Antibody Fv variants against 50S ribosomal protein L29

The target was 50S ribosomal protein L29 from Bacillota: MYYTKEELAEAKRQIDSTIHKLQQTLKTLQSKEKAEKCQSQITLARRRVKAFTIASDLIAKEAERQTEESAP

The starting Fv, numbered sequentially along each chain, was: VH: QVQLVQSGAEVKKPGASVKVSCKASGYSFIFYYINWMRQAPGQGLEWMGWIAGFDGDTTYADKFQGRVTFTLDTSISTAYMELSRLRSDDTAVYYCARGSSSFNYGYFPYWGQGTLVTVSS VL: DVVMTQSPLSLPVTLGQPASISCRSSQSLLLLDGNNLVHWYLQKPGQSPQLLIYLASNRASGVPDRFSGSGSGTDFTLKISRVEAEDVGVYYCMQSYDEPRTFGQGTKLEIK

The two are predicted to dock like this:
Amino acid sequence: MYYTKEELAEAKRQIDSTIHKLQQTLKTLQSKEKAEKCQSQITLARRRVKAFTIASDLIAKEAERQTEESAP
Amino acid sequence: QVQLVQSGAEVKKPGASVKVSCKASGYSFIFYYINWMRQAPGQGLEWMGWIAGFDGDTTYADKFQGRVTFTLDTSISTAYMELSRLRSDDTAVYYCARGSSSFNYGYFPYWGQGTLVTVSS
Amino acid sequence: DVVMTQSPLSLPVTLGQPASISCRSSQSLLLLDGNNLVHWYLQKPGQSPQLLIYLASNRASGVPDRFSGSGSGTDFTLKISRVEAEDVGVYYCMQSYDEPRTFGQGTKLEIK
Repeated sequence: MYYTKEELAEAKRQIDSTIHKLQQTLKTLQSKEKAEKCQSQITLARRRVKAFTIASDLIAKEAERQTEESAP
Repeated sequence: QVQLVQSGAEVKKPGASVKVSCKASGYSFIFYYINWMRQAPGQGLEWMGWIAGFDGDTTYADKFQGRVTFTLDTSISTAYMELSRLRSDDTAVYYCARGSSSFNYGYFPYWGQGTLVTVSS
Repeated sequence: DVVMTQSPLSLPVTLGQPASISCRSSQSLLLLDGNNLVHWYLQKPGQSPQLLIYLASNRASGVPDRFSGSGSGTDFTLKISRVEAEDVGVYYCMQSYDEPRTFGQGTKLEIK
């Protein structure tokens, strides 16, 4: 299945925005006061950051692959 | 092949504004963030924020919030940084840089040549 | 803000000798995927910064193998196995774990 560059860009934008929000949440949850109460939330957010980072990287690589195919 | 070419040096008076351009080539502009840094004479590097190539979403470092605006013209693959209400301590070389392919890794593999902005009365 | 502290700030080195630059962060820069979000740049005299090392230990394209990066968590090191004349400049570490992105103060490497 082939996706347009516009579709890839929107997908990457949504993933990157989610990673950013998750990183802000991790900062909040890892404060001394909250960390002891929120371990499962911290673990889940960290796993999601890793997974979404992989996806974002793969989307960028596909976009560059498409650019290289159209270059002279 | 990735290049970031910035506009030329500017001399401004206190209270004025400056707009620096950063023209990108050699990559898919809308997939990457453009980051802005500055370096006062003889000093280290300071991050000012980023703008997302796809939709123009921005983040500004708190120090510059309210005085800096980042914009894009995707039709010519160009990013802009405008800094208002200039002070003498805004004298610096301003750099644009393209971010890494994965946003959250956040390193800068490509930099523009820098634009000297001098603010003096 | 994450504080990045470099040492030394001035590094005179004899040609052909090794050099080592330290960078310490005020918090862990280790991401869950095992990557440390610290990067090293060289700014040669009169030039813009150029990426040397990304994610603590990966050499950027075109960077000679005499440059190496190591460390994890809060303590990071850039090493040059044999300093050459072209290595003169100011070396910066940078963290990308948090916003704002922050740089160390710089280490000026000079040939003595």

All structures and binding outcomes described here were computed, and none was measured in an assay.

The first variant had leucine in place of VH Tyr27 and glutamine in place of VL Asp98, and its complex was predicted to be looser than the starting one. Tyr27 had only grazed target Glu64, whereas Asp98, in CDR-L3, had formed a salt bridge with target Lys27. Losing that charge pair was a plausible cause, but the variant could not be placed reliably on the target.

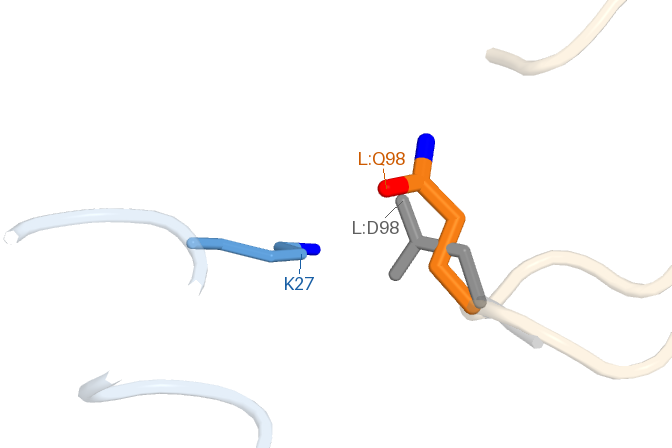
Glutamine in place of VL Asp98 is overlaid on the earlier pose near target Lys27, with the old side chain gray, the new one orange and the target blue. Throughout, dashed lines are the polar contacts of just the one model drawn; the text goes by what most predictions agree on, which may be fewer bonds.

Proline in place of VH Phe103, with threonine in place of VL Asp33, seemed to help predicted binding. Proline kept the CDR-H3 contact with target Asp16. In CDR-L1, Asp33 had brushed target Lys50, while threonine lay against target Arg46 and Val49, perhaps aided by its methyl group. VL Leu30 gained a backbone hydrogen bond to target Gln30, and VL Leu32 lost contact with target Arg46. Both changes were carried forward.

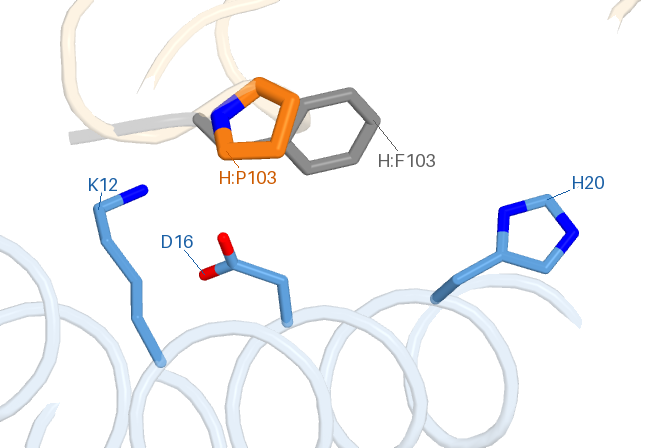
Proline in place of VH Phe103 is shown with target Lys12, Asp16 and His20.

With asparagine in place of VH Tyr32 and threonine in place of VH Ser101, the modelled grip was looser than that of the best design so far. Asparagine gave up light contacts with target Ala60 and Glu64. Threonine retained the backbone hydrogen bond to target Lys12 but lost serine's bond to target Asp57, possibly because branching reoriented the hydroxyl.

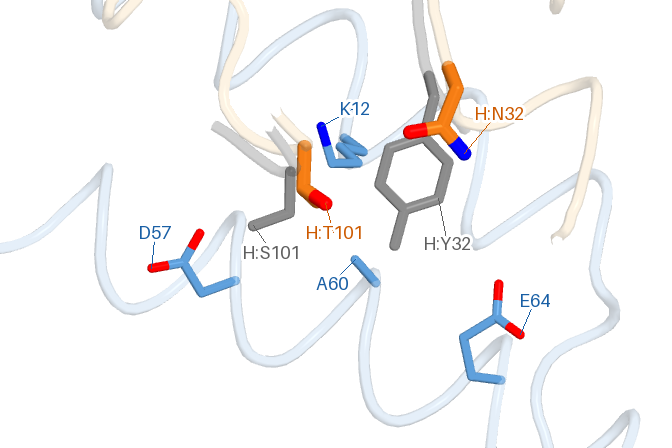
Threonine in place of VH Ser101 and asparagine in place of VH Tyr32 are shown with target Lys12, Asp57, Ala60 and Glu64.

Valine in place of VH Phe31, with glycine in place of VH Asn104, hindered predicted binding. The CDR-H1 phenylalanine had covered target Lys5, Leu8, Ala9, Lys12 and Ala63, whereas valine reached only target Lys12 and Ala60. Glycine scarcely met target Ile19 and Gln23, where asparagine had rested. Both smaller residues probably buried less surface.

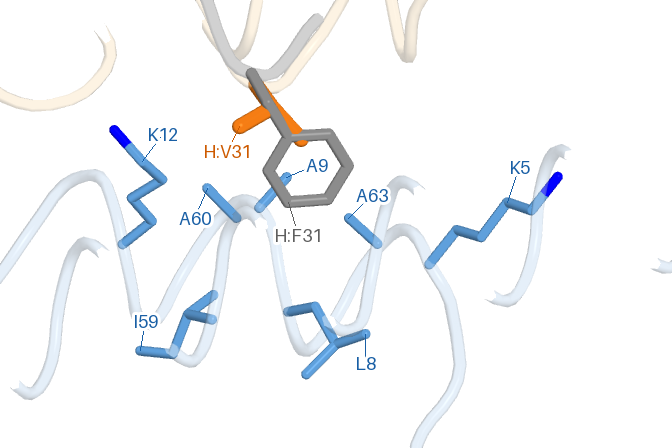
Valine in place of VH Phe31 is shown with target Lys5, Leu8, Ala9, Lys12, Ile59, Ala60 and Ala63.

Phenylalanine in place of VH Ile30 was predicted to make the Fv a less potent binder than the best design so far. Both side chains sat against target Ala9, so the ring found no new partner, and the contacts did not explain the decline.

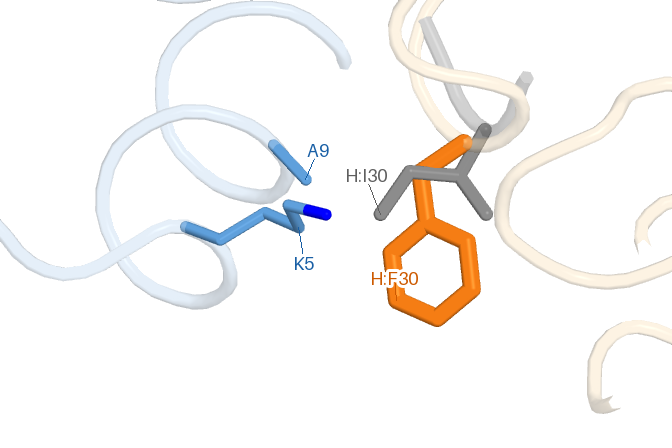
Phenylalanine in place of VH Ile30 is shown with target Lys5 and Ala9.

Our calculations indicated that tyrosine in place of VH Phe54, with aspartate in place of VH Asn104, favored complex formation. Either ring in CDR-H2 leaned on target Arg13. Aspartate left target Ile19 and Gln23 to lie against target His20, hydrogen bonding to its side chain and backbone. A carboxylate suits a histidine partner, although its contribution was not isolated. Both changes were kept.

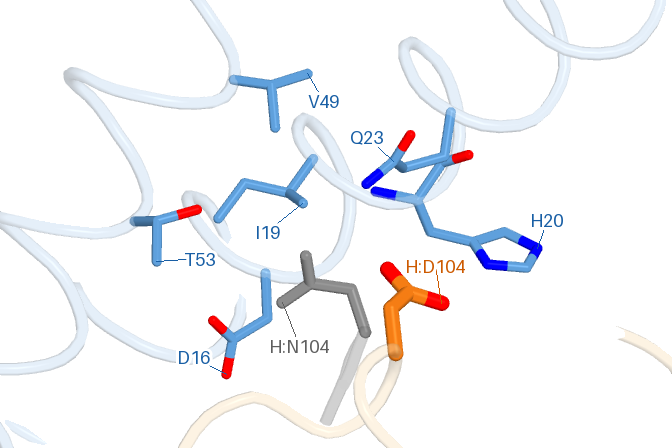
Aspartate in place of VH Asn104 is shown with target Asp16, Ile19, His20, Gln23, Val49 and Thr53.

The complex bearing valine in place of VH Ser28 and alanine in place of VH Pro103 was predicted to be far looser than with the best design so far. Serine had hydrogen bonded to target Thr67 and the backbone of target Ala63; valine, lacking a hydroxyl, merely rested on Ala63. Alanine made only faint contact with target Asp16, where proline had sat. VH Phe31 gained contacts with target Ile59 and Ala60, but the VL Asp98 salt bridge disappeared.

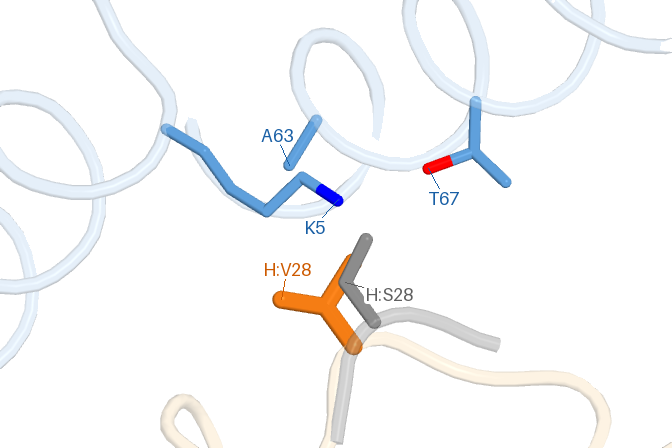
Valine in place of VH Ser28 is shown with target Lys5, Ala63 and Thr67.

Asparagine in place of VL Leu31, with glutamine in place of VL Tyr97, seemed to hurt computed binding greatly. Leucine had skimmed target Gln23, Lys27 and Gln30. Tyrosine had lain along target Lys27, bonded to it through the backbone, and hydrogen bonded to target Gln30. Neither replacement held a lasting contact, and VH Asp104 lost its hold on target His20, suggesting that the disturbance spread across the interface.

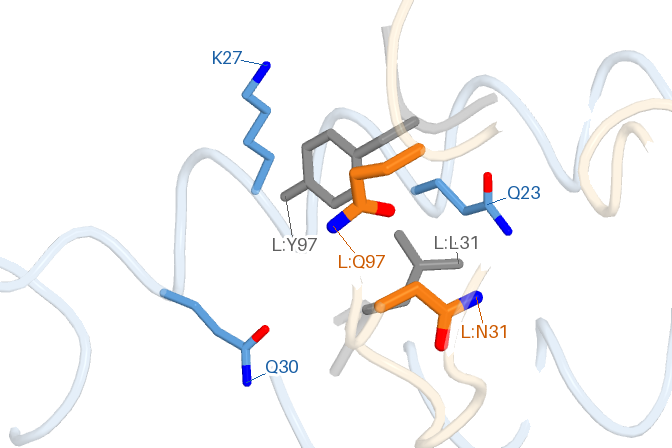
Glutamine in place of VL Tyr97 and asparagine in place of VL Leu31 are shown with target Gln23, Lys27 and Gln30.

With tyrosine in place of VH Ile30 and alanine in place of VL Tyr97, the modelled grip was much looser than before. The new tyrosine met target Lys5 instead of Ala9. Alanine preserved the backbone bond to target Lys27 but not the ring's packing or the bond to target Gln30. VL Leu30 also lost its backbone bond to that glutamine.

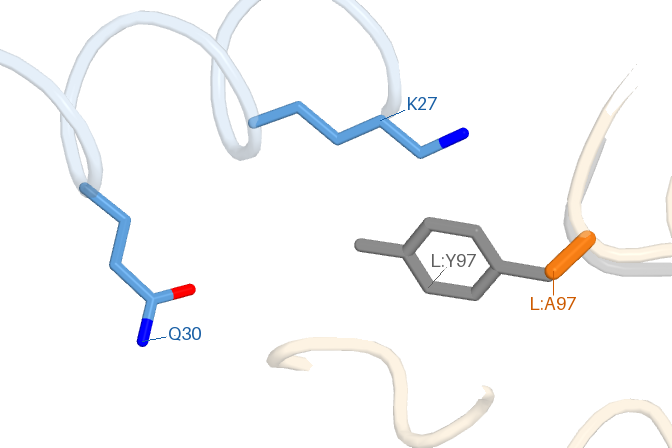
Alanine in place of VL Tyr97 is shown with target Lys27 and Gln30.

Tyrosine in place of VH Ser101, with glycine in place of VH Asp104, strongly hindered predicted binding. Tyrosine kept the backbone bond to target Lys12 and added contact with target Ala60. Glycine abandoned target His20 and only grazed target Gln23. The lost bonds, a more flexible loop or the bulkier ring could each have contributed.

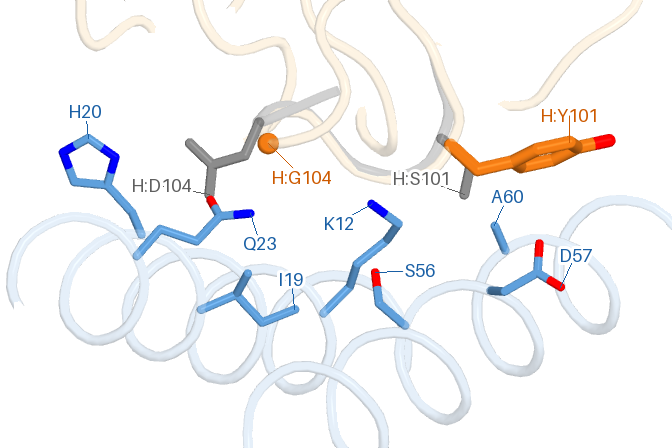
Tyrosine in place of VH Ser101 and glycine in place of VH Asp104 are shown with target Lys12, Ile19, His20, Gln23, Ser56, Asp57 and Ala60.

Phenylalanine in place of VL Leu37 was predicted to make the Fv a more potent binder. Leucine had made no stable target contact and the ring only brushed target Gln23, so the effect was probably indirect, through repositioning of CDR-L1. VL Leu31 took over contact with target Leu26 from VL Leu32, which gained a backbone hydrogen bond to target Gln30. VH Asp104 lost its bond to the backbone of target His20. The change was carried forward.

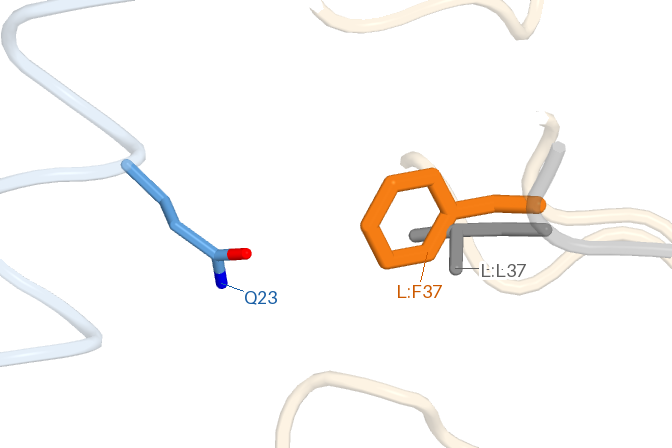
Phenylalanine in place of VL Leu37 is shown with target Gln23.

Our calculations indicated that serine in place of VH Asp104, with leucine in place of VH Tyr105, was roughly neutral toward complex formation. Serine hydrogen bonded to target Gln23 instead of His20, leucine lost tyrosine's contact with target Thr53, and VH Phe31 gained a backbone bond to target Lys12. Gains may have offset losses, and neither change was kept.

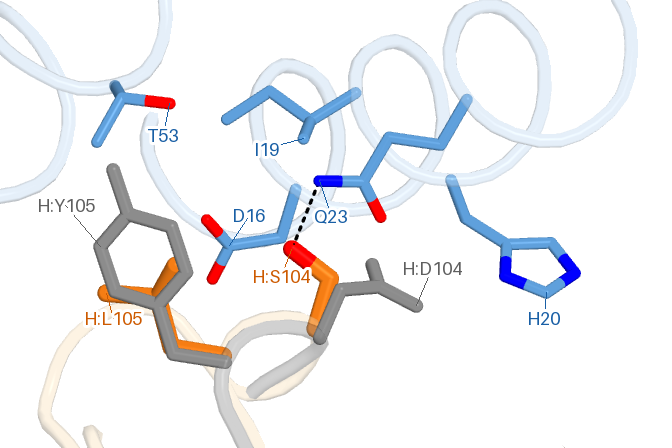
Serine in place of VH Asp104 and leucine in place of VH Tyr105 are shown with target Asp16, Ile19, His20, Gln23 and Thr53.

The complex bearing tryptophan in place of VH Phe31 and valine in place of VL Leu30 was predicted to be far looser than with the best design so far. Valine retained the backbone bond to target Gln30. Tryptophan kept target Leu8, Ala9 and Ala63, exchanging Lys5 for Lys12 and Ile59. However, VH Ile30, Ser101 and Pro103 lost their contacts with target Ala9, Asp57 and Asp16, respectively, suggesting that the larger ring displaced its neighbors.

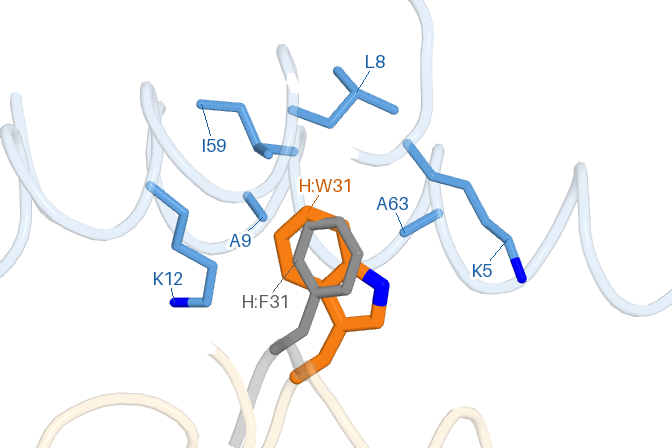
Tryptophan in place of VH Phe31 is shown with target Lys5, Leu8, Ala9, Lys12, Ile59 and Ala63.

Serine in place of VH Tyr105, with leucine in place of VH Phe108, seemed to do little to predicted binding, and neither was kept. Neither residue at VH position 108 engaged the target consistently. The contact with target Thr53 was again lost without evident cost, implying that it mattered little.

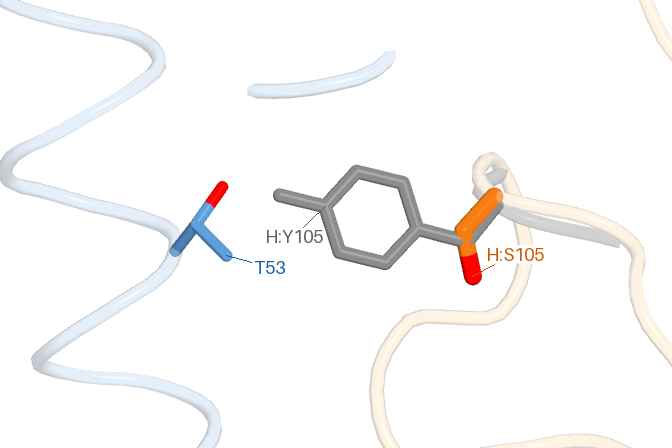
Serine in place of VH Tyr105 is shown with target Thr53.

With threonine in place of VL Tyr97, the modelled grip was looser than before. The backbone bond to target Lys27 survived, but the packing against it and the bond to target Gln30 did not. VL Leu31 lost contact with target Gln23 and Leu26, while VL Leu32 regained the latter and VH Asp104 recovered its bond to the backbone of target His20. Made alone, this change pointed to a role for the tyrosine side chain itself.

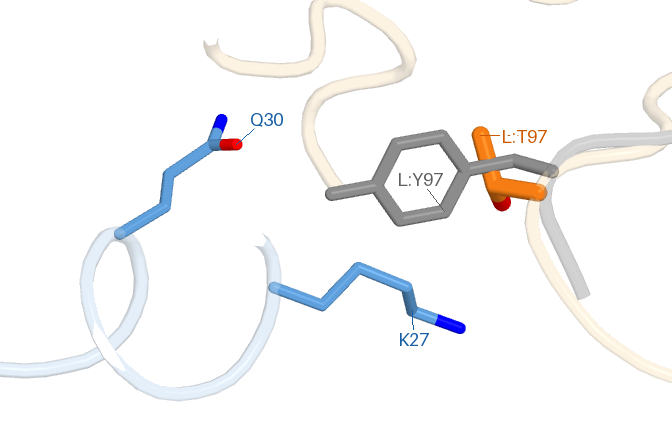
Threonine in place of VL Tyr97 is shown with target Lys27 and Gln30.

The best design overall combined VH Tyr54, Pro103 and Asp104 with VL Thr33 and Phe37. Its interface was modelled with confidence, and its predicted binding was far better than that of the starting Fv.

Its sequence was: VH: QVQLVQSGAEVKKPGASVKVSCKASGYSFIFYYINWMRQAPGQGLEWMGWIAGYDGDTTYADKFQGRVTFTLDTSISTAYMELSRLRSDDTAVYYCARGSSSPDYGYFPYWGQGTLVTVSS VL: DVVMTQSPLSLPVTLGQPASISCRSSQSLLLLTGNNFVHWYLQKPGQSPQLLIYLASNRASGVPDRFSGSGSGTDFTLKISRVEAEDVGVYYCMQSYDEPRTFGQGTKLEIK

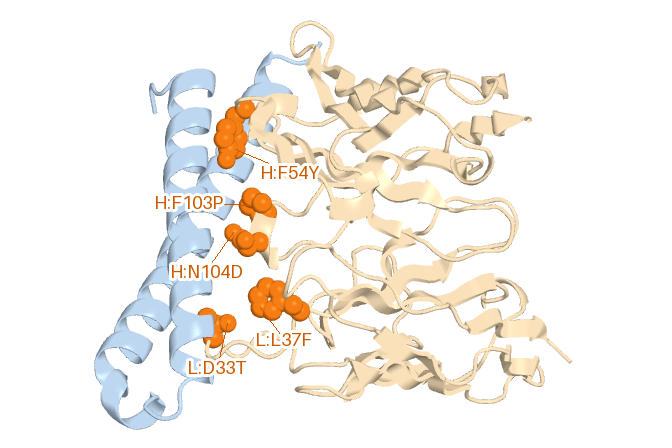
The whole final complex is shown with the target pale blue, the binder pale orange and the side chains that differ from the start as orange spheres.

Overall, the predictions favored closely fitted side chains along the target's helices. In VL, they favored tyrosine at 97 against target Lys27 and Gln30, and phenylalanine at 37, apparently as support for CDR-L1. In VH, isoleucine at 30 was preferred to an aromatic ring beside target Ala9. Evidence from paired changes was less certain, but favored phenylalanine at VH 31 over target Leu8, Ala9 and Ala63, serines at VH 28 and 101 for target Thr67 and Asp57, and a small hydrogen-bonding residue at VH 104 near target His20 or Gln23. It also supported VH Tyr54 on target Arg13, VH Pro103 on target Asp16, VL Thr33 on target Arg46 and Val49, and an acid at VL 98 opposite target Lys27. VH 105 and 108 appeared tolerant. The predictions disfavored variants that removed the ring at VL 97, shrank or enlarged VH 31, enlarged either serine, or placed glycine at VH 104.